A binder for this site has to satisfy two kinds of chemistry at once. The surface is built from helices, with a greasy strip of phenylalanine, leucine and isoleucine that wants to be covered by hydrophobic side chains. Around that strip lie lysines, glutamates, an aspartate, a histidine and a glutamine, which want partners of matching charge or polarity. The target is a HEAT repeat domain-containing protein from the Cyanobacteriota/Melainabacteria group; HEAT repeats are pairs of helices that stack into a larger scaffold. The binder is a 69-residue miniprotein with two helices that lie against the site.

Structures and changes in binding alike are computed here, not measured. Each step below is compared with the best design so far, called the reference.

Target sequence: MSDYQSSFQSITDLIQGTAQSLKSKFDSFTFKLLVNGLKHEDYEAVVTSIEQLAKEKNPMAIPPLFFVYKAHPIVKAREKAWKAIEIIGDKAEVEKLTEGKETEDAVKALIQHYGNFKRN
Starting binder sequence: DEERRLRQELWREMVELIEEGRRLIRMLVEMVESGNIDPRLYEEILEAFIRTMEKLIRIARILFEDEEQ

Computed backbone of the complex, before any changes:
Amino acid sequence: MSDYQSSFQSITDLIQGTAQSLKSKFDSFTFKLLVNGLKHEDYEAVVTSIEQLAKEKNPMAIPPLFFVYKAHPIVKAREKAWKAIEIIGDKAEVEKLTEGKETEDAVKALIQHYGNFKRN
Amino acid sequence: DEERRLRQELWREMVELIEEGRRLIRMLVEMVESGNIDPRLYEEILEAFIRTMEKLIRIARILFEDEEQ
Repeated sequence: MSDYQSSFQSITDLIQGTAQSLKSKFDSFTFKLLVNGLKHEDYEAVVTSIEQLAKEKNPMAIPPLFFVYKAHPIVKAREKAWKAIEIIGDKAEVEKLTEGKETEDAVKALIQHYGNFKRN
Repeated sequence: DEERRLRQELWREMVELIEEGRRLIRMLVEMVESGNIDPRLYEEILEAFIRTMEKLIRIARILFEDEEQ
């Protein structure tokens, strides 16, 4: 392989790495925004966040969505959170991991299973 | 109620900016994965993404005062 072809491959690898780094940072930032939206006092903010998290299908959203499902004062928000969990992940697995647990312990189990230490 | 309507509009705009940013990132990733990288187009998309992120960060600061430094 010629030196110029090898140099081209190295530049391609660098550009690809940069795009994936931007994607990772963007995904992390927007995930934090949407999870914070779940905590918002305004019902519309919570619903908007739930719907967007479901569209993105990120399994790391399951623990905060489960907390909304169990603890949010508005019934409709709780229902939407469960539906979002059904869209994102494995309903049967979530039920198995949370069966018989108080809300706090159930959320901890979900974080252990769906959390990602690689998020930084 | 006027304040609430403003916050609802900001939440809607935030979602739109998130979706726009994701489209731009997808374009960058697909260009690189295809192996047909046009450096000028890549730079244009990256600049649009940076502008989108600047708007998103500004809106996020307005919506989440507890996260302000």

Step 1: what happens when Tyr42, near the start of the binder's helix 2, becomes tryptophan (Y42W)?

Prediction: Y42W is expected to be a stronger binder than the starting design, and it becomes the reference. Tyr42 rests against the target's Ile15. Trp42 keeps that contact and adds the target's Thr18. The larger aromatic surface probably helps. Elsewhere, the binder's Arg22 gives up its salt bridge with target Asp27 and gains hydrogen bonds to target Gln52, so the new ring may not be the whole story.

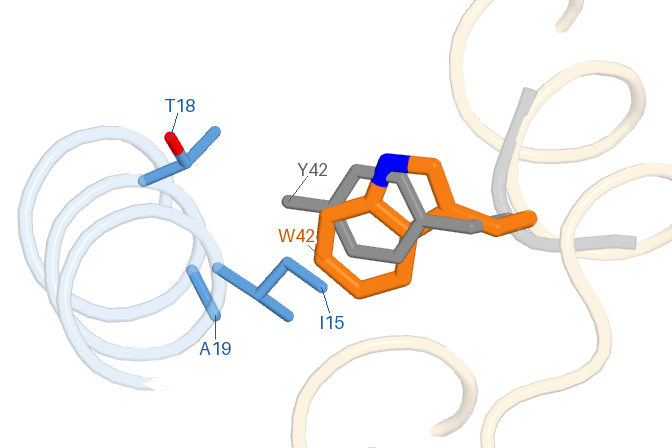
Y42W beside target residues Ile15, Thr18 and Ala19, with the old side chain gray, the new one orange and the target blue. Only one of the repeated predictions is pictured each time, with dashes for its possible hydrogen bonds; some don't hold up in repeat predictions, and the text doesn't count them.

Step 2: can Trp11, on the binder's helix 1, be replaced by isoleucine (W11I)?

Prediction: W11I comes out level with the reference, which stays in place. Trp11 lies against the target's Gly37, His40 and Ala45 and hydrogen-bonds to His40. Ile11 loses that bond but still touches Ala45 and picks up Thr48. One hydrophobic contact seems to stand in for another, while the binder's Arg22 regains its salt bridge with target Asp27 and drops its bonds to Gln52.

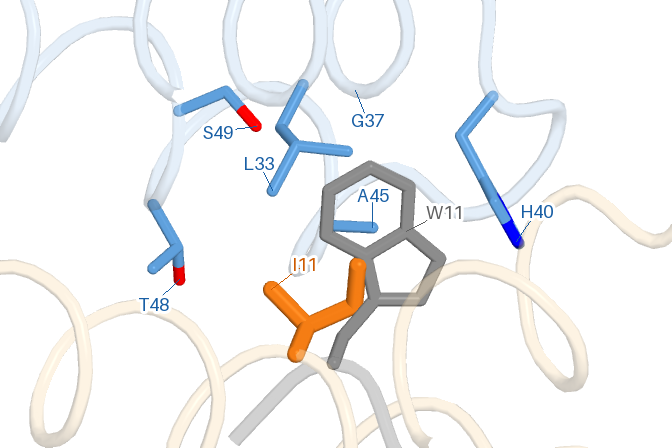
W11I, with target residues Leu33, Gly37, His40, Ala45, Thr48 and Ser49 drawn.

Step 3: what if Phe49, in the middle of the binder's helix 2, is cut back to alanine (F49A)?

Prediction: the calculation sees no real difference between F49A and the reference, so the reference is kept. Phe49 sits against the target's Phe26; Ala49 only grazes Leu22. The loss may be cushioned by a neighbor, since the binder's Leu56 now reaches target Phe26, although the binder's Arg22 lets go of it.

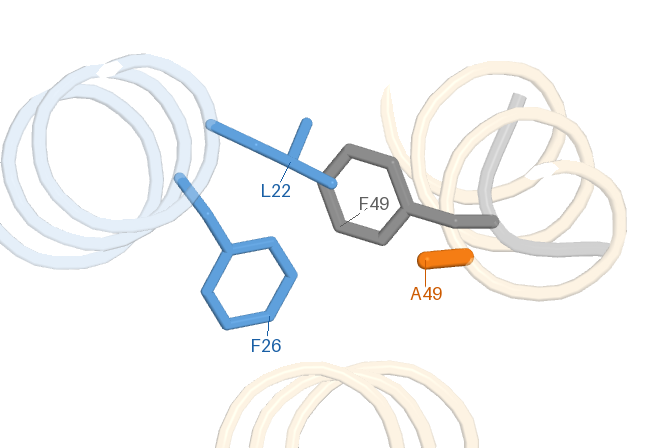
F49A, shown with the target's Leu22 and Phe26.

Step 4: does it matter if Glu67, near the end of the binder's helix 2, becomes asparagine (E67N)?

Prediction: E67N scores about the same as the reference and is not carried forward. Glu67 makes only slight contact with the target's Lys39, and Asn67 makes no lasting contact at all. With so little interaction to lose, removing the negative charge would be expected to matter little.

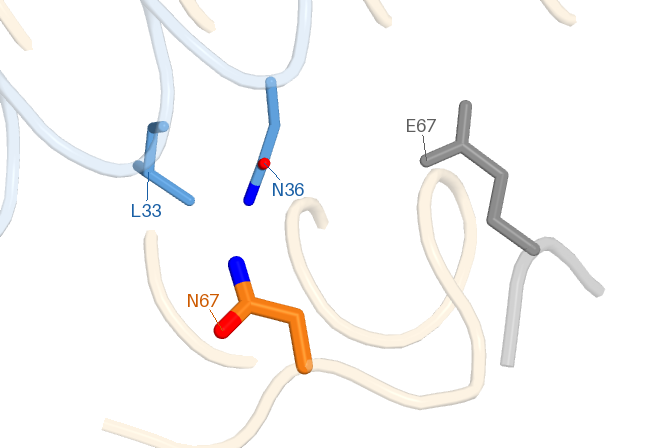
E67N, with the old binder laid onto the new pose and target residues Leu33 and Asn36 drawn.

Step 5: Val32 lies toward the end of the binder's helix 1. What does one more carbon do there (V32L)?

Prediction: V32L is expected to be a weaker binder, and the reference stands. Both valine and leucine touch the target's Ile15 and Gln16, so the direct contacts don't explain the drop. The one recorded loss is nearby, where the binder's Ile25 no longer meets target Leu22. Leucine's extra bulk may fit less well here, but that is only an inference.

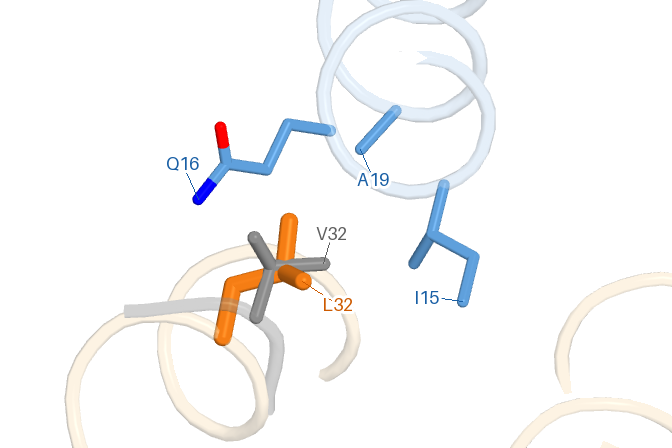
V32L next to the target's Ile15, Gln16 and Ala19.

Step 6: Phe49 again, this time to proline (F49P). How does the binder take it?

Prediction: F49P is disfavored by the calculation, and the reference is unchanged. Pro49 trades the target's Phe26 for Leu22. Other binder residues gain contacts, with Leu28 reaching target Ala19, Leu46 reaching Thr18 and Ile50 reaching Leu22. Against that, Arg22 leaves Phe26, Ile25 leaves Leu22 and Leu56 leaves Leu33. Proline fits poorly inside a helix, which probably costs more than the shuffled contacts return.

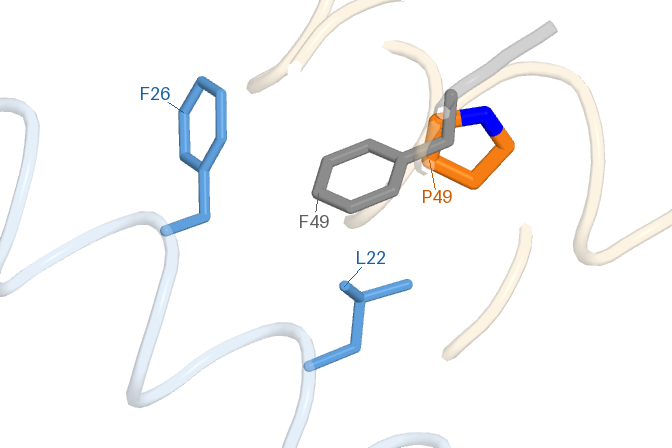
F49P, with target residues Leu22 and Phe26 drawn.

Step 7: what do two prolines do to helix 1 of the binder, at Ile18 and Arg22 (I18P, R22P)?

Prediction: the pair is inferior to the reference by a wide margin and is dropped. Ile18 sits against the target's Thr30 and Leu34. Arg22 touches target Phe26, forms a salt bridge with Glu56 and hydrogen-bonds to both the side chain and the backbone of Gln52. With the prolines in place, the model can no longer position either residue reliably. Disruption of the helix is the likely reason, though the two changes were not tried apart.

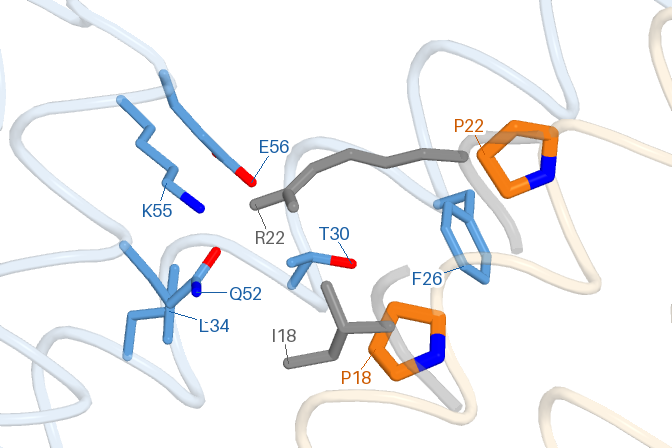
I18P and R22P, with target residues Phe26, Thr30, Leu34, Gln52, Lys55 and Glu56 drawn.

Step 8: Glu19, on the binder's helix 1, is shortened to aspartate (E19D). Is the acid's length important?

Prediction: E19D is on a par with the reference, which remains the design to beat. Glu19 makes a salt bridge with the target's Lys55 and a hydrogen bond to Gln52. Asp19 loses the hydrogen bond but keeps the salt bridge. Retaining the negative charge opposite lysine may be what holds the prediction steady.

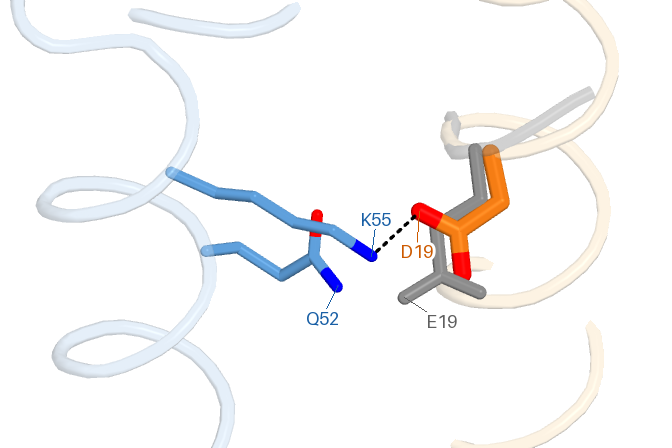
E19D facing the target's Gln52 and Lys55.

Step 9: what follows from changing Arg4, near the start of the binder's helix 1, to isoleucine, together with Phe64, late in helix 2, to leucine (R4I, F64L)?

Prediction: by the score, this pair is inferior to the reference, and it goes no further. Arg4 merely brushes the target's Asp42, and Ile4 has no stable contact. Leu64 still meets target Leu33 and Asn36, as Phe64 does. Meanwhile the binder's Arg22 loses its hydrogen bonds to target Gln52. Leucine lacks phenylalanine's aromatic ring, which may matter, but the pair cannot show which change is to blame.

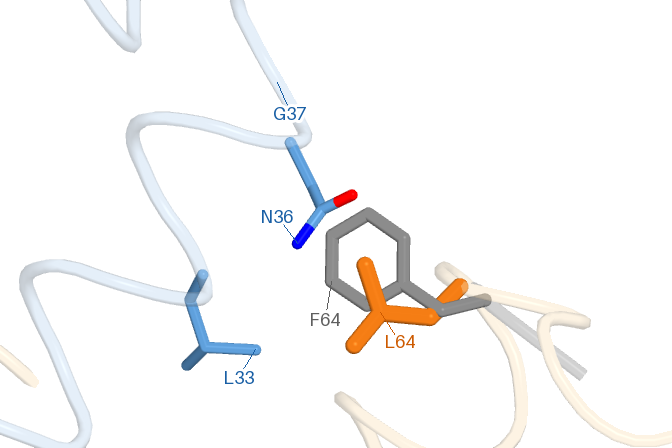
F64L, with the target's Leu33, Asn36 and Gly37 drawn.

Step 10: can position 49 of the binder carry a negative charge (F49E)?

Prediction: F49E is expected to be a much weaker binder, so the reference holds. Phe49's contact with the target's Phe26 disappears, and the model has no reliable placement for Glu49. A charged side chain is a poor match for a greasy phenylalanine. That fits with alanine, small and uncharged, being tolerated at the same position.

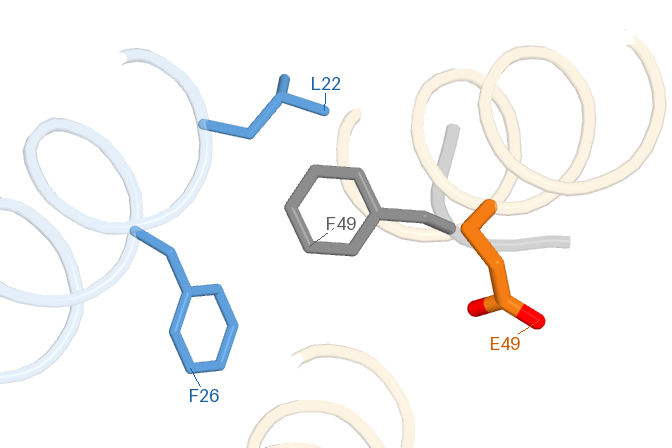
F49E, laid onto the earlier design's pose, with target residues Leu22 and Phe26 drawn.

Step 11: Gln8, on the binder's helix 1, becomes alanine while Phe64 becomes histidine (Q8A, F64H). What is the combined effect?

Prediction: the calculation disfavors the pair, and the reference is retained. Gln8 lightly touches the target's Asp42 and Glu44, and Ala8 keeps only the brush with Asp42. Phe64 gives up Leu33 and Asn36, with no lasting contact from His64. The binder's Arg22 again loses its bonds to target Gln52. Histidine is more polar than phenylalanine and may suit this greasy patch less, but the changes came together.

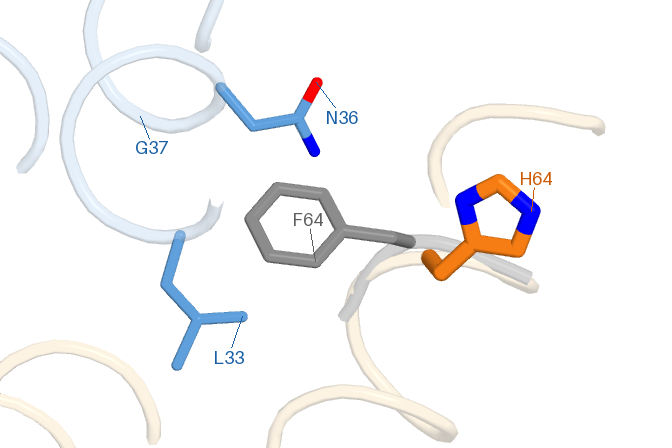
F64H beside the target's Leu33, Asn36 and Gly37.

Step 12: what if Glu19 becomes tyrosine and Phe49 becomes leucine (E19Y, F49L)?

Prediction: a far weaker binder is expected, and the reference is untouched. Glu19's salt bridge with the target's Lys55 and its hydrogen bond to Gln52 both vanish, and Tyr19 finds no steady partner. Leu49 only skims target Phe26. Tyrosine has no negative charge to offer lysine, a plausible cost given that aspartate, which keeps the charge, holds level. The share due to F49L stays unknown.

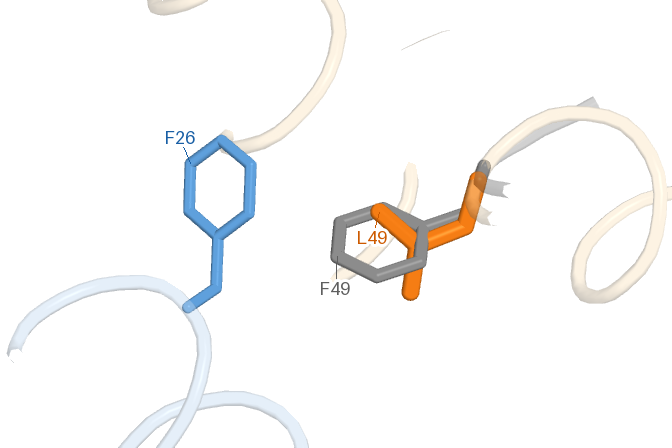
F49L, with the old binder laid onto the new pose and the target's Phe26 drawn.

Step 13: two valines on the binder's helix 1 are trimmed, Val15 to glycine and Val32 to alanine (V15G, V32A). What does the smaller pair do?

Prediction: the pair is superior to the reference by the score and replaces it. Val15 rests against the target's Gln52, while Gly15 just grazes Thr48 and Gln52. Ala32 still meets target Ile15 and Gln16, and its backbone now hydrogen-bonds to Gln16. The binder's Val29 also gains target Ala19 and Lys23. Less bulk may allow a closer approach, but which change matters more is not resolved.

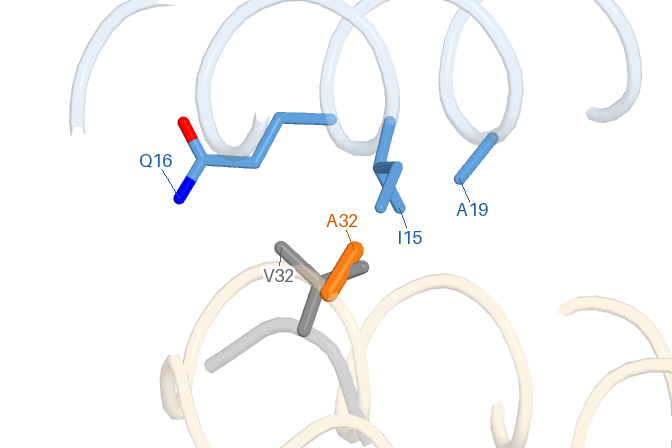
V32A, with target residues Ile15, Gln16 and Ala19 drawn.

Step 14: how does the new reference respond when Arg4 becomes lysine and Trp11 becomes asparagine (R4K, W11N)?

Prediction: the pair neither gains nor loses noticeably, and the reference stays. Lys4 has no steady contact, where Arg4 had only a slight one with the target's Asp42. Trp11 lies against target His40, Ala45 and Thr48; Asn11 instead touches Glu44 and Ala45 and hydrogen-bonds to Asp42. That polar bond may offset the lost aromatic surface.

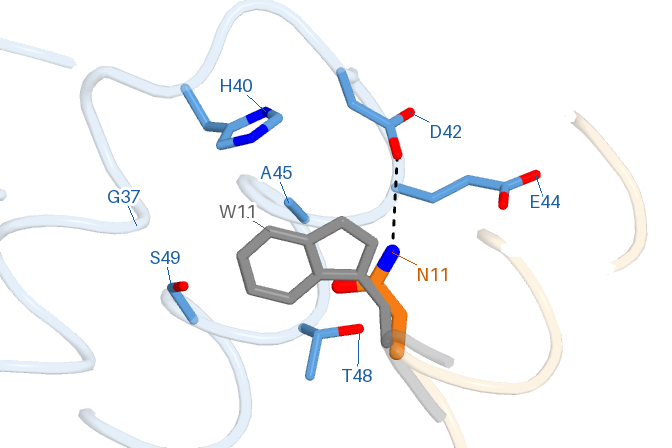
W11N, with target residues Gly37, His40, Asp42, Glu44, Ala45, Thr48 and Ser49 drawn.

Step 15: what happens when Glu33, late in the binder's helix 1, becomes leucine and Ala60, on helix 2, becomes lysine (E33L, A60K)?

Prediction: the pair is rated equal to the reference, and neither change is kept. Leu33 settles against the target's Gln16, which Glu33 only brushes. Lys60 holds Ala60's contact with target Leu33 and adds Phe29, perhaps through the greasy part of its long chain. The binder's Phe64 loses target Gly37, so the gains are not free.

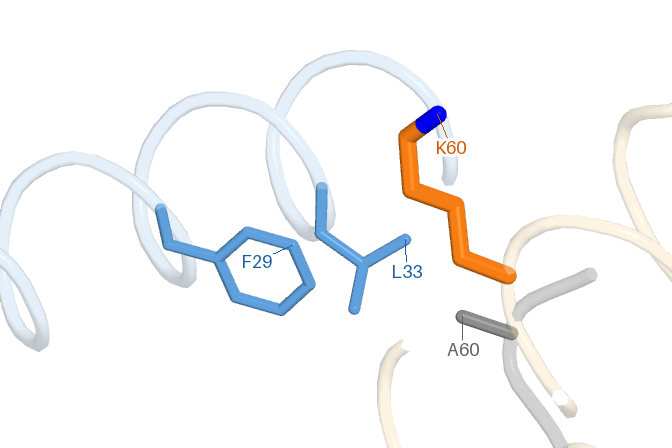
A60K, shown with the target's Phe29 and Leu33.

Step 16: Leu28 and Val29 are neighbors on the binder's helix 1. What if they become isoleucine and serine (L28I, V29S)?

Prediction: no meaningful shift is expected, and the reference carries on. Ile28 sits firmly against the target's Ala19, where Leu28 only grazes Ala19 and Leu22. Ser29 does the reverse, losing Lys23 and keeping a faint touch on Ala19. One residue may simply take over from the other.

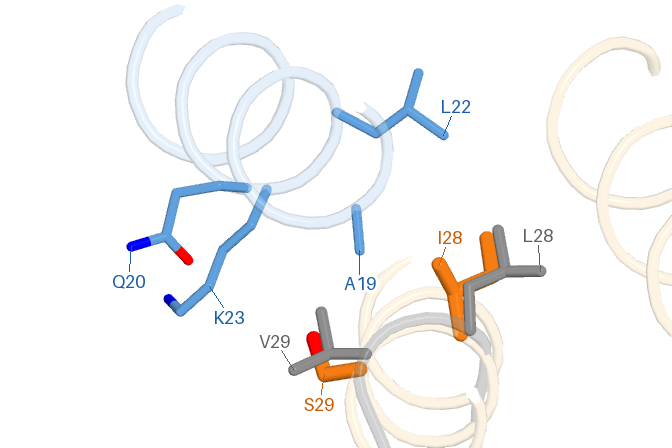
L28I and V29S near the target's Ala19, Gln20, Leu22 and Lys23.

Step 17: Val29 is now changed to alanine, alongside Phe64 to methionine (V29A, F64M). Does the interface hold?

Prediction: this pair is expected to be a weaker binder, and the reference is kept. Ala29 leaves the target's Lys23 and barely meets Ala19. Met64 keeps target Leu33 but loses Asn36 and Gly37, and the binder's Arg22 drops away from target Phe26. Methionine is greasy but not aromatic, which may count against it, yet V29A could contribute too.

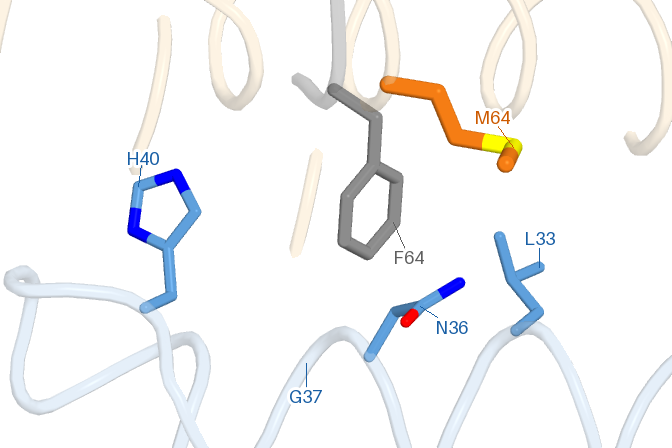
F64M, with target residues Leu33, Asn36, Gly37 and His40 drawn.

Step 18: Gln8 goes to alanine and Ile18 to valine, both on the binder's helix 1 (Q8A, I18V). Where does that leave the design?

Prediction: the calculation favors this pair over the reference, and it takes over that role. Ala8 keeps Gln8's contact with the target's Glu44. Val18 moves from target Thr30 and Leu34 to Gln52. The binder's Trp11 gains target Glu44, and Glu67 gains a hydrogen bond to His40, while Glu19 loses its hydrogen bond to Gln52. The smaller side chains may let their neighbors settle better, though neither change is isolated.

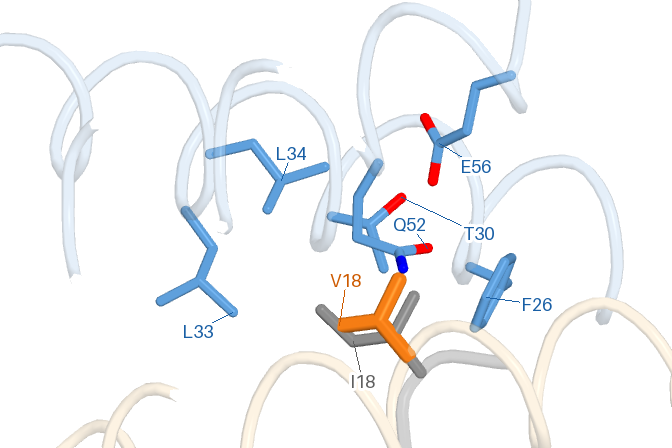
I18V, with the target's Phe26, Thr30, Leu33, Leu34, Gln52 and Glu56 drawn.

Step 19: what do Leu6 to arginine, on the binder's helix 1, and Met53 to phenylalanine, on helix 2, do together (L6R, M53F)?

Prediction: the pair matches the reference without passing it, and is not adopted. Position 6 has no steady target contact before or after. Phe53 keeps Met53's contacts with the target's Phe26 and Phe29 and adds Lys25. The binder's Arg22 swaps target Phe26 for Glu56. Both side chains at 53 are large and hydrophobic, which may be why so little changes.

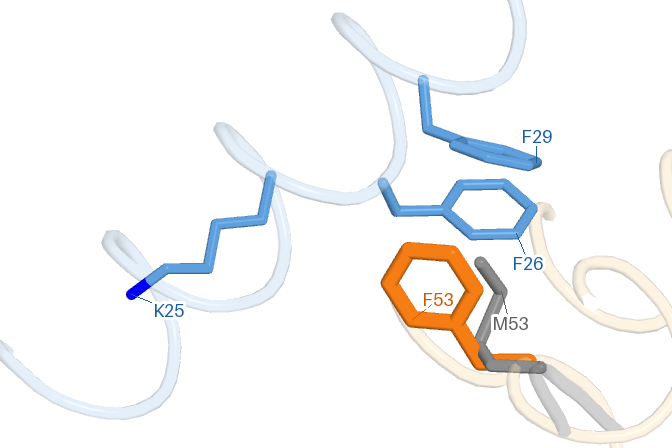
M53F beside the target's Lys25, Phe26 and Phe29.

The best design overall is the one from step 18. It carries Y42W, V15G, V32A, Q8A and I18V, and it is expected to be a much stronger binder than the starting design.

Final binder sequence: DEERRLRAELWREMGELVEEGRRLIRMLVEMAESGNIDPRLWEEILEAFIRTMEKLIRIARILFEDEEQ

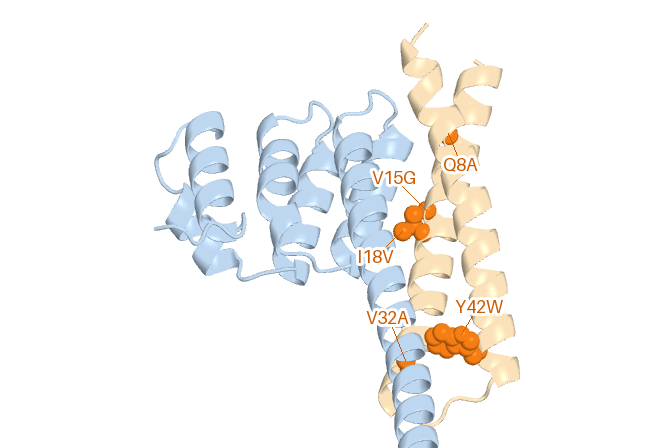
The whole final complex, target pale blue and binder pale orange, with side chains that differ from the start as orange spheres.

What does this target want from a binder? The predictions favor a greasy face on helix 2. Tryptophan at 42, against the target's Ile15, is the clearest single gain. Phenylalanine at 64, over target Leu33, Asn36 and Gly37, looks worth keeping: leucine, histidine and methionine all came with weaker predictions, though always beside a second change. Position 49, near target Phe26, accepts alanine but not glutamate or proline. At 53, a large hydrophobic residue suits target Phe26 and Phe29.

On helix 1, the predictions favor an acid at 19 to pair with target Lys55, and either length will do. Arg22, which meets target Phe26, Gln52 and Glu56, looks valuable, but its only test was a double proline change. Small residues appear to suit positions 8, 15, 18 and 32, with the caution that those gains came in pairs; at 32, leucine alone was disfavored. Position 11 is forgiving, since tryptophan, isoleucine and asparagine all score alike, the last tested alongside R4K.

What to avoid is clearer: prolines within the helices, a negative charge facing target Phe26, and extra bulk at position 32.